# Design review of a nanobody against a Streptomyces MerR-type protein

The target was an HTH merR-type domain-containing protein from Streptomyces, and the sequence used may represent only one domain of it.

Target sequence: MSDPEPTTWTIAEVAEYIGAASTDSARRTLSRWGVRATGREPGRGGASLYDREQVRTAKAARPGRGARSDLKKT

The site combined an N-terminal loop and short strand with neighboring helices, presenting aromatic side chains among acidic and basic ones. The binder was a nanobody (VHH).

Starting sequence: QVQLVESGGGLVQAGGSLRLSCAASGITGLILEMAWYRQDPGKQRALVARINFDGRTYYDDSVKGRFTISRDNAKNTVHLQMNSLKPEDTAVYYCNAFEVSTDRDYWGQGTQVTVSS

A model of the two together, with the target as the first chain:
């Protein structure tokens, strides 16, 4: 119980983090990265929740980042 | 450059209250998360409470019902209201913030909380 509960982000927070123009764009990006929602906010129409570290890991693995060295880094 | 400055720590009797405050400056983007961690001598920092930009909160089981985290997004400040303090709450408390534009966590220098029995 001393370990923190995993941090989650709503799709709107994901959009802010990845710089997406809309939540629809953010969902398409996450789908391309293979990142799936881990839950939803309670209540009617609650927003999808995503694991923060999965999103951050997927973003860091984008082409031209950490995965290659023969081109410029971003 | 983002800087976090804590205040509000000190010595208090068991059963008492303290309010910790942390102000972030040098912000260039959105702070998604703000949190309070504690560190006991010889141990790693442990999460006490976290609050997201949208207001969602998390509390460690040991502080639920006694501590309340809150933030003011316009001022980039976070507070920890610590009620019903116990000697085991004695620790150095650190403010933490995750800033989107730098993709980094930032930490304050810490503030000592000492609860006497």
């Amino acid at each position: 119980m001393s370990d923190p509960e995993p941090t989650t982000w709503t799709i709107a927070e994901v959009a802010e983090y990845i710089g997406a123009a809309s939540t629809d764009s953010a969902r398409r990006t996450l789908s391309r990265w293979g990142v799936r929602a881990t839950g939803r906010e309670p209540g009617r129409g609650g927003a999808s929740l995503y694991d923060r570290e999965q999103v951050r890991t997927a973003k860091a693995a984008r082409p031209g980042r950490g995965a290659r060295s023969d081109l410029k880094k971003t | 450059q983002v800087q976090l400055v804590e205040s509000g720590g000190g010595l208090v009797q068991a059963g008492g209250s303290l309010r910790l405050s942390c102000a972030a400056s040098g912000i260039t983007g959105l702070i998604l998360e703000m949190a309070w961690y504690r560190q006991d001598p010889g141990k790693q920092r442990a999460l006490v409470a976290r609050i997201n930009f949208d207001g969602r909160t998390y509390y460690d089981d040991s502080v639920k019902g006694r501590f309340t985290i809150s933030r003011d997004n316009a001022k980039n400040t976070v507070h920890l209201q610590m009620n019903s303090l116990k000697p085991e709450d004695t620790a150095v408390y650190y403010c933490n913030a995750f800033e989107v534009s730098t993709d980094r966590d930032y930490w304050g220098q810490g503030t000592q909380v000492t609860v006497s029995s």

All structures and binding outcomes described here came from computation, and none was measured. Residues are numbered sequentially along each chain, without an antibody numbering scheme.

In the starting model, CDR1 met target W9, E13, E16 and R52, CDR2 lay along the target's N-terminal segment and reached its E13 and E41, and CDR3 covered target W9, Y17, R52 and R56. A script chose the substitutions. Each candidate was made from the incumbent, the best design at that point, and compared with it.

1. N52M, in CDR2, decreased predicted affinity and was not kept. The asparagine had only grazed target T8, W9 and E13, and with methionine the complex could not be modelled reliably. Such faint original contacts did little to explain the loss.

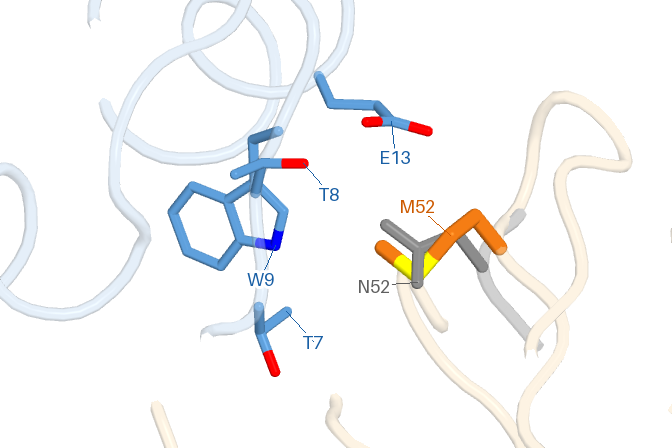
Binder N52M is shown near target T7, T8, W9 and E13, with the old side chain gray, the new one orange and target residues blue. These views use one predicted model apiece and draw its polar contacts as dashes; the text counts only contacts that most of the models share.

2. L32D, in CDR1, was strongly disfavored by the calculation. The leucine had rested against target W9 and E13, whereas the aspartate candidate had no dependable placement. The substitution probably removed nonpolar cover from the tryptophan while bringing a negative charge toward the glutamate.

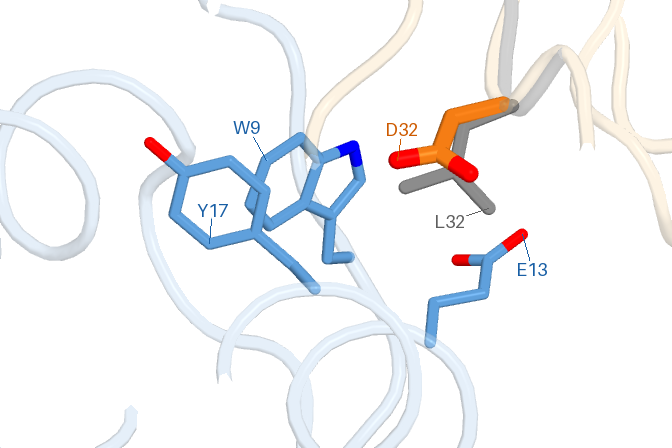
Binder L32D is overlaid on the earlier design's pose beside target W9, E13 and Y17.

3. With D103Y, in CDR3, computed binding went down sharply. The aspartate had hydrogen-bonded to and packed against target Y17, and had held target R56 through a salt bridge and a backbone hydrogen bond. Tyrosine yielded no trustworthy complex, plausibly because a large neutral ring could not replace a compact acid serving both partners.

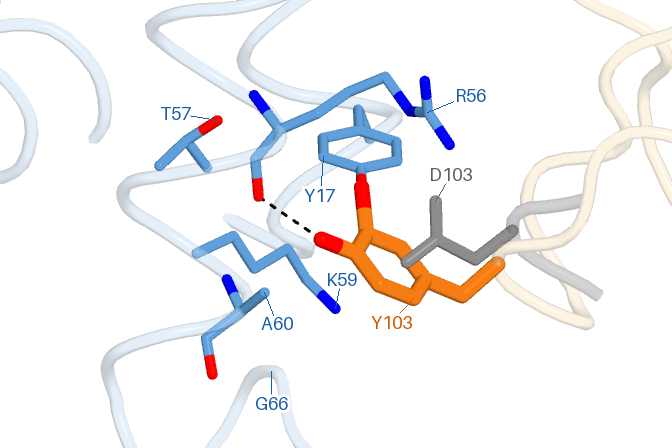
Binder D103Y appears with target Y17, R56 and nearby residues.

4. E33F, in CDR1, underperformed badly in silico. The glutamate had formed a hydrogen bond to target W9 and a salt bridge with target R52. Phenylalanine can supply neither, which may be why the candidate's position on the target was left uncertain.

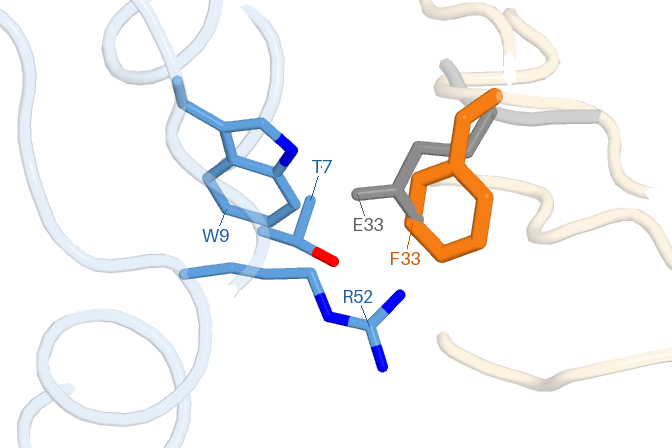
Binder E33F is overlaid on the earlier design's pose beside target T7, W9 and R52.

5. D103F was predicted to diminish binding greatly. As with tyrosine, no reliable arrangement replaced the aspartate's bonds to target Y17 and R56. Both rings fared poorly, with or without a hydroxyl, which pointed to lost charge, excess bulk or both.

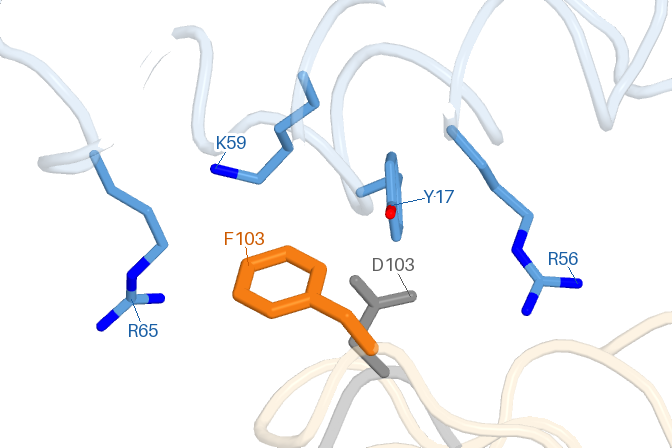
Binder D103F is shown with target Y17, R56, K59 and R65.

6. D105Y, in CDR3, increased predicted affinity, and this candidate replaced the starting design as the incumbent. A salt bridge with target R52 gave way to a hydrogen bond and packing against the same arginine. A ring offers a broad surface to an arginine side chain, which may have outweighed the lost charge pair. Elsewhere, binder R50 gained a hydrogen bond to the backbone of target P6, stopped packing against target T7 and came near the like charge of target R52. Binder Y58 shifted from target E5 to P6.

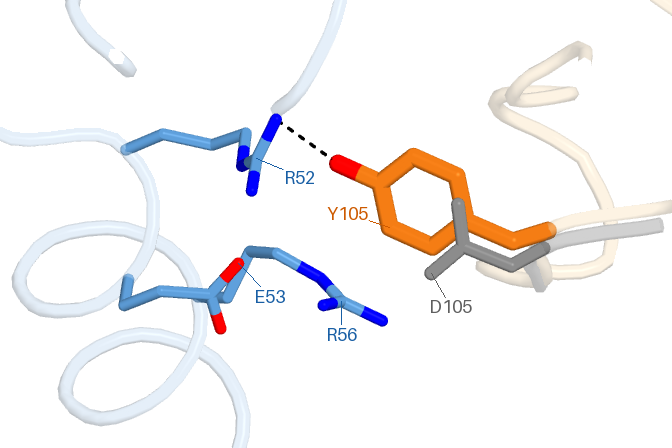
Binder D105Y appears beside target R52, E53 and R56.

7. E33I sent computed binding far below that of the new incumbent. The glutamate's links to target W9 and R52 gave way to a complex that could not be placed with confidence. An aliphatic side chain thus shared the fate of the aromatic one, suggesting that hydrophobic contact could not replace those polar bonds.

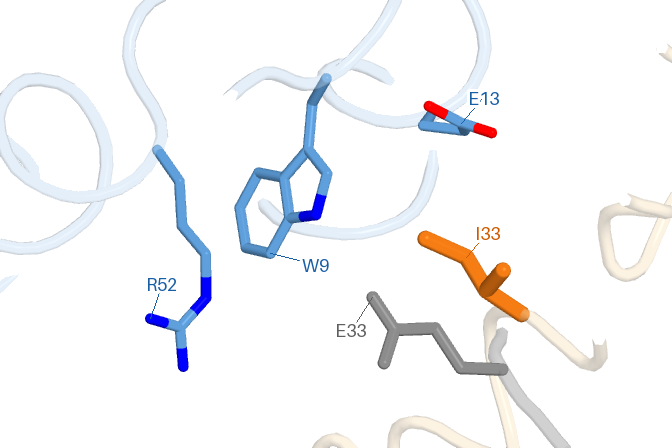
Binder E33I is drawn with target W9, E13 and R52.

8. The calculation favored Y58W, in CDR2, which was carried forward to give the incumbent Y58W+D105Y. Both tyrosine and tryptophan lay against target P6, so no new partner accounted for the gain. Proline rings pack well on aromatic faces, and the broader indole may have fitted this one better.

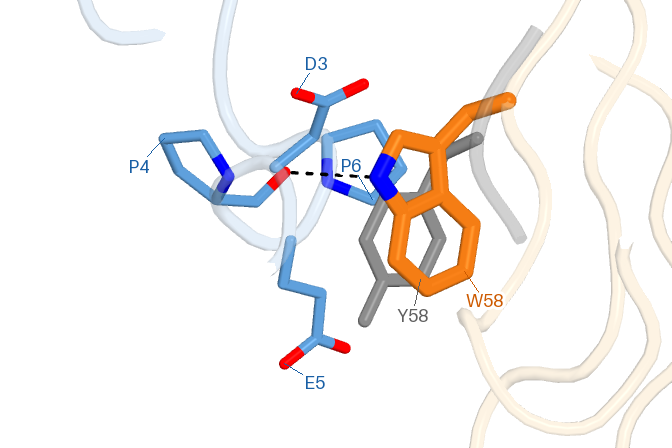
Binder Y58W is shown along target D3, P4, E5 and P6.

9. Predicted affinity decreased steeply with F98I, in CDR3. The phenylalanine had nestled among target W9, Y17 and R56, while isoleucine gave no convincing bound model. A shorter, branched side chain probably could not span the two rings and the arginine.

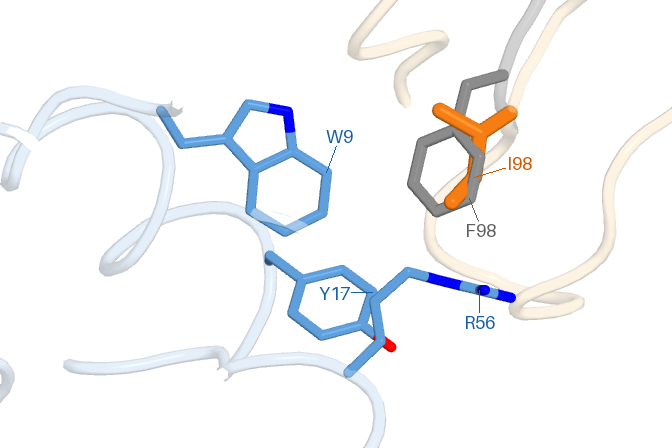
Binder F98I appears among target W9, Y17 and R56.

10. E33N was heavily disfavored by the calculation. Although asparagine can form hydrogen bonds, it did not support a reliable complex. It is shorter than glutamate and uncharged, so joining target W9 to target R52 seemed to require reach, negative charge or both, beyond mere polarity.

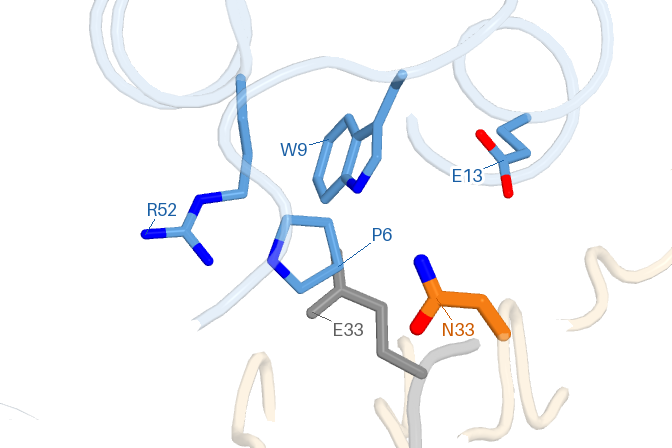
Binder E33N is drawn with target P6, W9, E13 and R52.

11. L30I, in CDR1, underperformed the incumbent in silico. Leucine had packed against target E16, which isoleucine only brushed. Moving the branch nearer the backbone may have drawn the side chain away from the glutamate in this particular design.

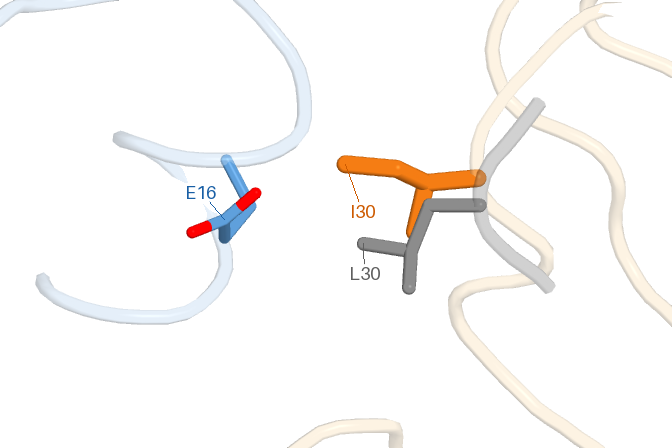
Binder L30I is shown next to target E16.

12. Y105W was predicted to diminish binding, so tyrosine stayed. In the incumbent, the tyrosine hydrogen-bonded to target R52 and leaned on both target R52 and R56. Tryptophan retained only the packing against target R52, and binder R50 also lost a hydrogen bond to the backbone of target T8. The tyrosine's shape and hydroxyl apparently mattered more than aromatic area.

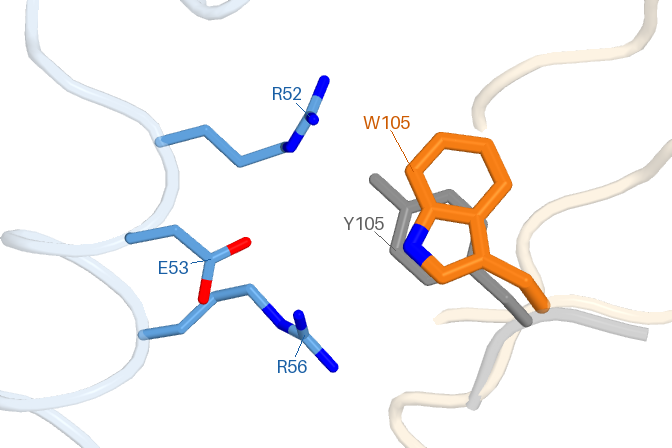
Binder Y105W appears beside target R52, E53 and R56.

13. N52M, now made on Y58W+D105Y, was predicted to boost binding and joined the incumbent. Here the asparagine had hydrogen-bonded to and packed against target E13. Methionine gave up that bond but touched both target E13 and W9, and its flexible, nonpolar chain plausibly suited the indole. The same substitution had lost in candidate 1, so its value evidently depended on the intervening changes, though neither could be credited alone.

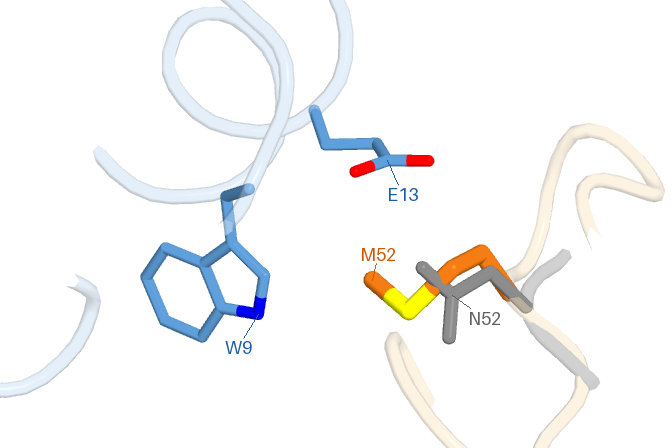
Binder N52M is drawn with target W9 and E13.

14. Computed binding went down markedly with W58F. Phenylalanine still met target P6, but binder R50 lost its hydrogen bonds to the backbone of target P6 and T8, and binder M52 came away from target W9. New packing of binder L32 on target E13 and binder R56 on target E41 did not compensate. The larger tryptophan may have helped to seat the whole CDR2 face.

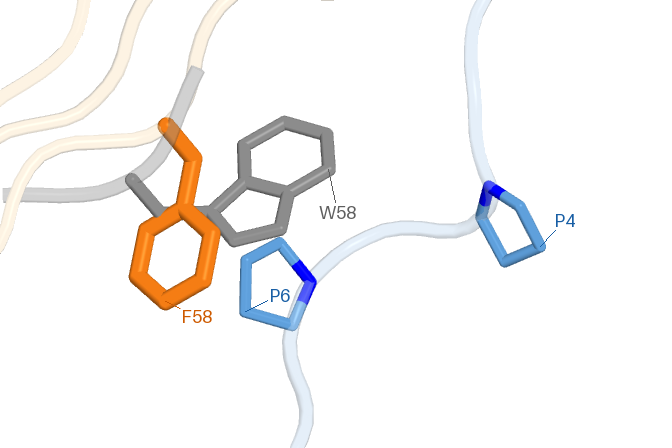
Binder W58F is shown near target P4 and P6.

15. Y105D, a return to the starting residue, decreased predicted affinity. The salt bridge with target R52 came back at the cost of the tyrosine's hydrogen bond and its packing on target R52 and R56. Binder E33 gained contact with target R52, and binder R50 no longer sat close to that like charge. The net loss reinforced the inference that tyrosine offered more here than a charge pair.

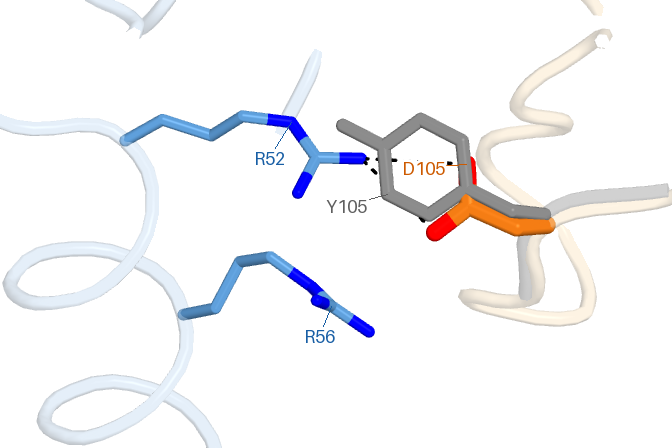
Binder Y105D appears with target R52 and R56.

16. L30I, repeated on the current incumbent, left predicted affinity essentially unchanged, and leucine was retained. This time isoleucine kept the packing against target E16, which binder L32 also reached. The preserved contact could explain why the penalty seen in candidate 11 did not recur.

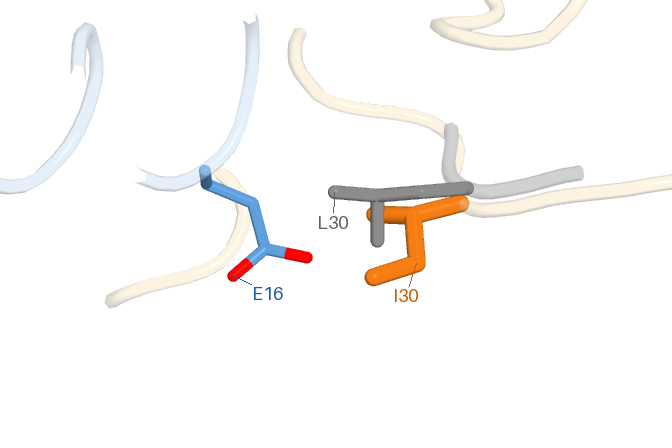
Binder L30I is drawn beside target E16.

17. F98D underperformed by a wide margin in silico. With the ring removed from between target W9, Y17 and R56, no credible docking emerged. Nearby target arginines did not rescue the acid, and together with F98I this suggested a need for a broad aromatic surface.

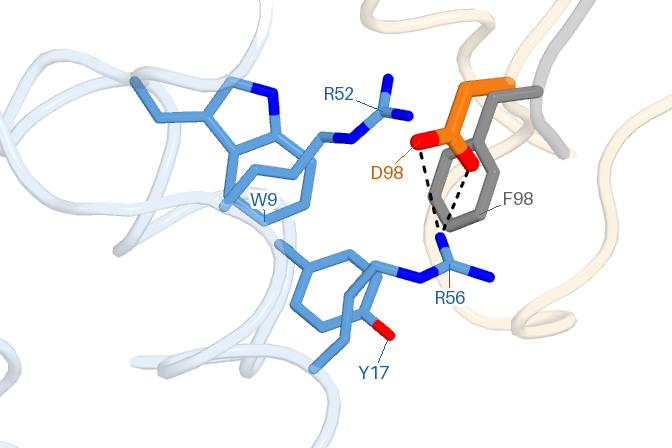
Binder F98D is shown among target W9, Y17, R52 and R56.

18. R50S, in CDR2, was disfavored by the calculation, and the incumbent stood. The arginine had packed against target P6 and hydrogen-bonded to the backbone of target P6 and T8, whereas serine made no consistent contact. The long side chain's bonds were apparently worth more than relief from the neighboring positive charge of target R52.

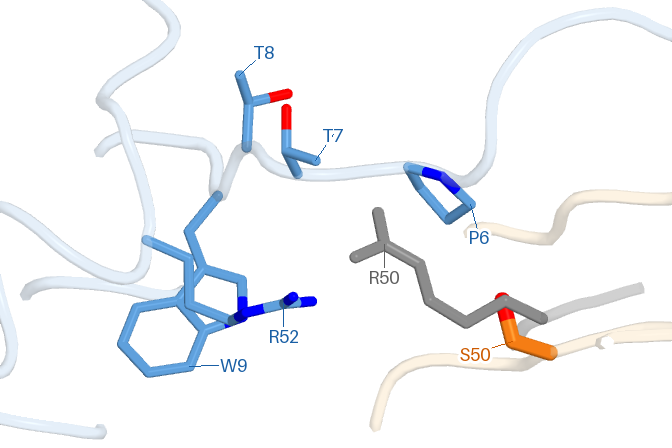
Binder R50S appears with target P6, T7, T8, W9 and R52.

The best design overall was N52M+Y58W+D105Y, from candidate 13. It far outperformed the starting nanobody in silico, and its interface was predicted with confidence.

Final sequence: QVQLVESGGGLVQAGGSLRLSCAASGITGLILEMAWYRQDPGKQRALVARIMFDGRTWYDDSVKGRFTISRDNAKNTVHLQMNSLKPEDTAVYYCNAFEVSTDRYYWGQGTQVTVSS

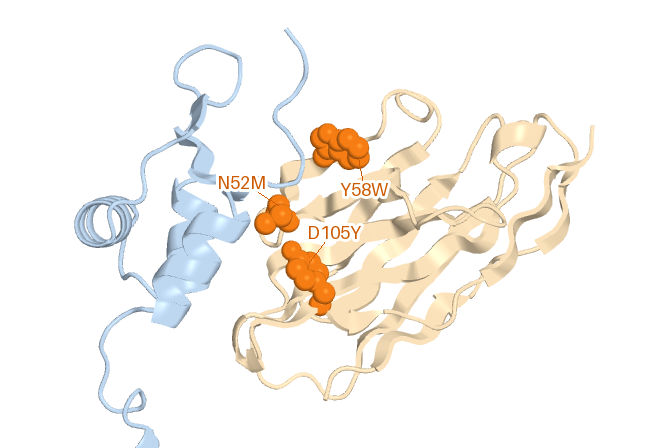
The whole final complex is shown with the target pale blue, the binder pale orange and the side chains that differ from the start as orange spheres.

The predictions favored a binder that surrounded target W9 and Y17 with nonpolar side chains and placed acids against the adjoining arginines. Binder position 98 called for phenylalanine between target W9, Y17 and R56. Position 33 called for glutamate linking target W9 and R52, and position 103 for aspartate linking target Y17 and R56. Every replacement tried at these positions greatly reduced predicted binding, as did an acid in place of binder L32 beside target W9.

Around that core, the calculation preferred tyrosine at binder position 105 against target R52 and R56, tryptophan at 58 over target P6, and arginine at 50 to reach the target's backbone. Methionine at binder position 52 helped only in the design already carrying W58 and Y105, so a rejected substitution could merit another look once the interface had changed. At binder position 30, facing target E16, isoleucine at best matched leucine. Other modelled contacts went untested, including binder V100 on target Y17 and the salt bridges from binder R56 to target E13 and binder K64 to target D3.

On these predictions, the binder changes to avoid were neutral replacements for E33, aromatic replacements for D103, an acid at 32, loss of the ring at 98, a smaller ring at 58, a short side chain at 50, and either aspartate or tryptophan at 105.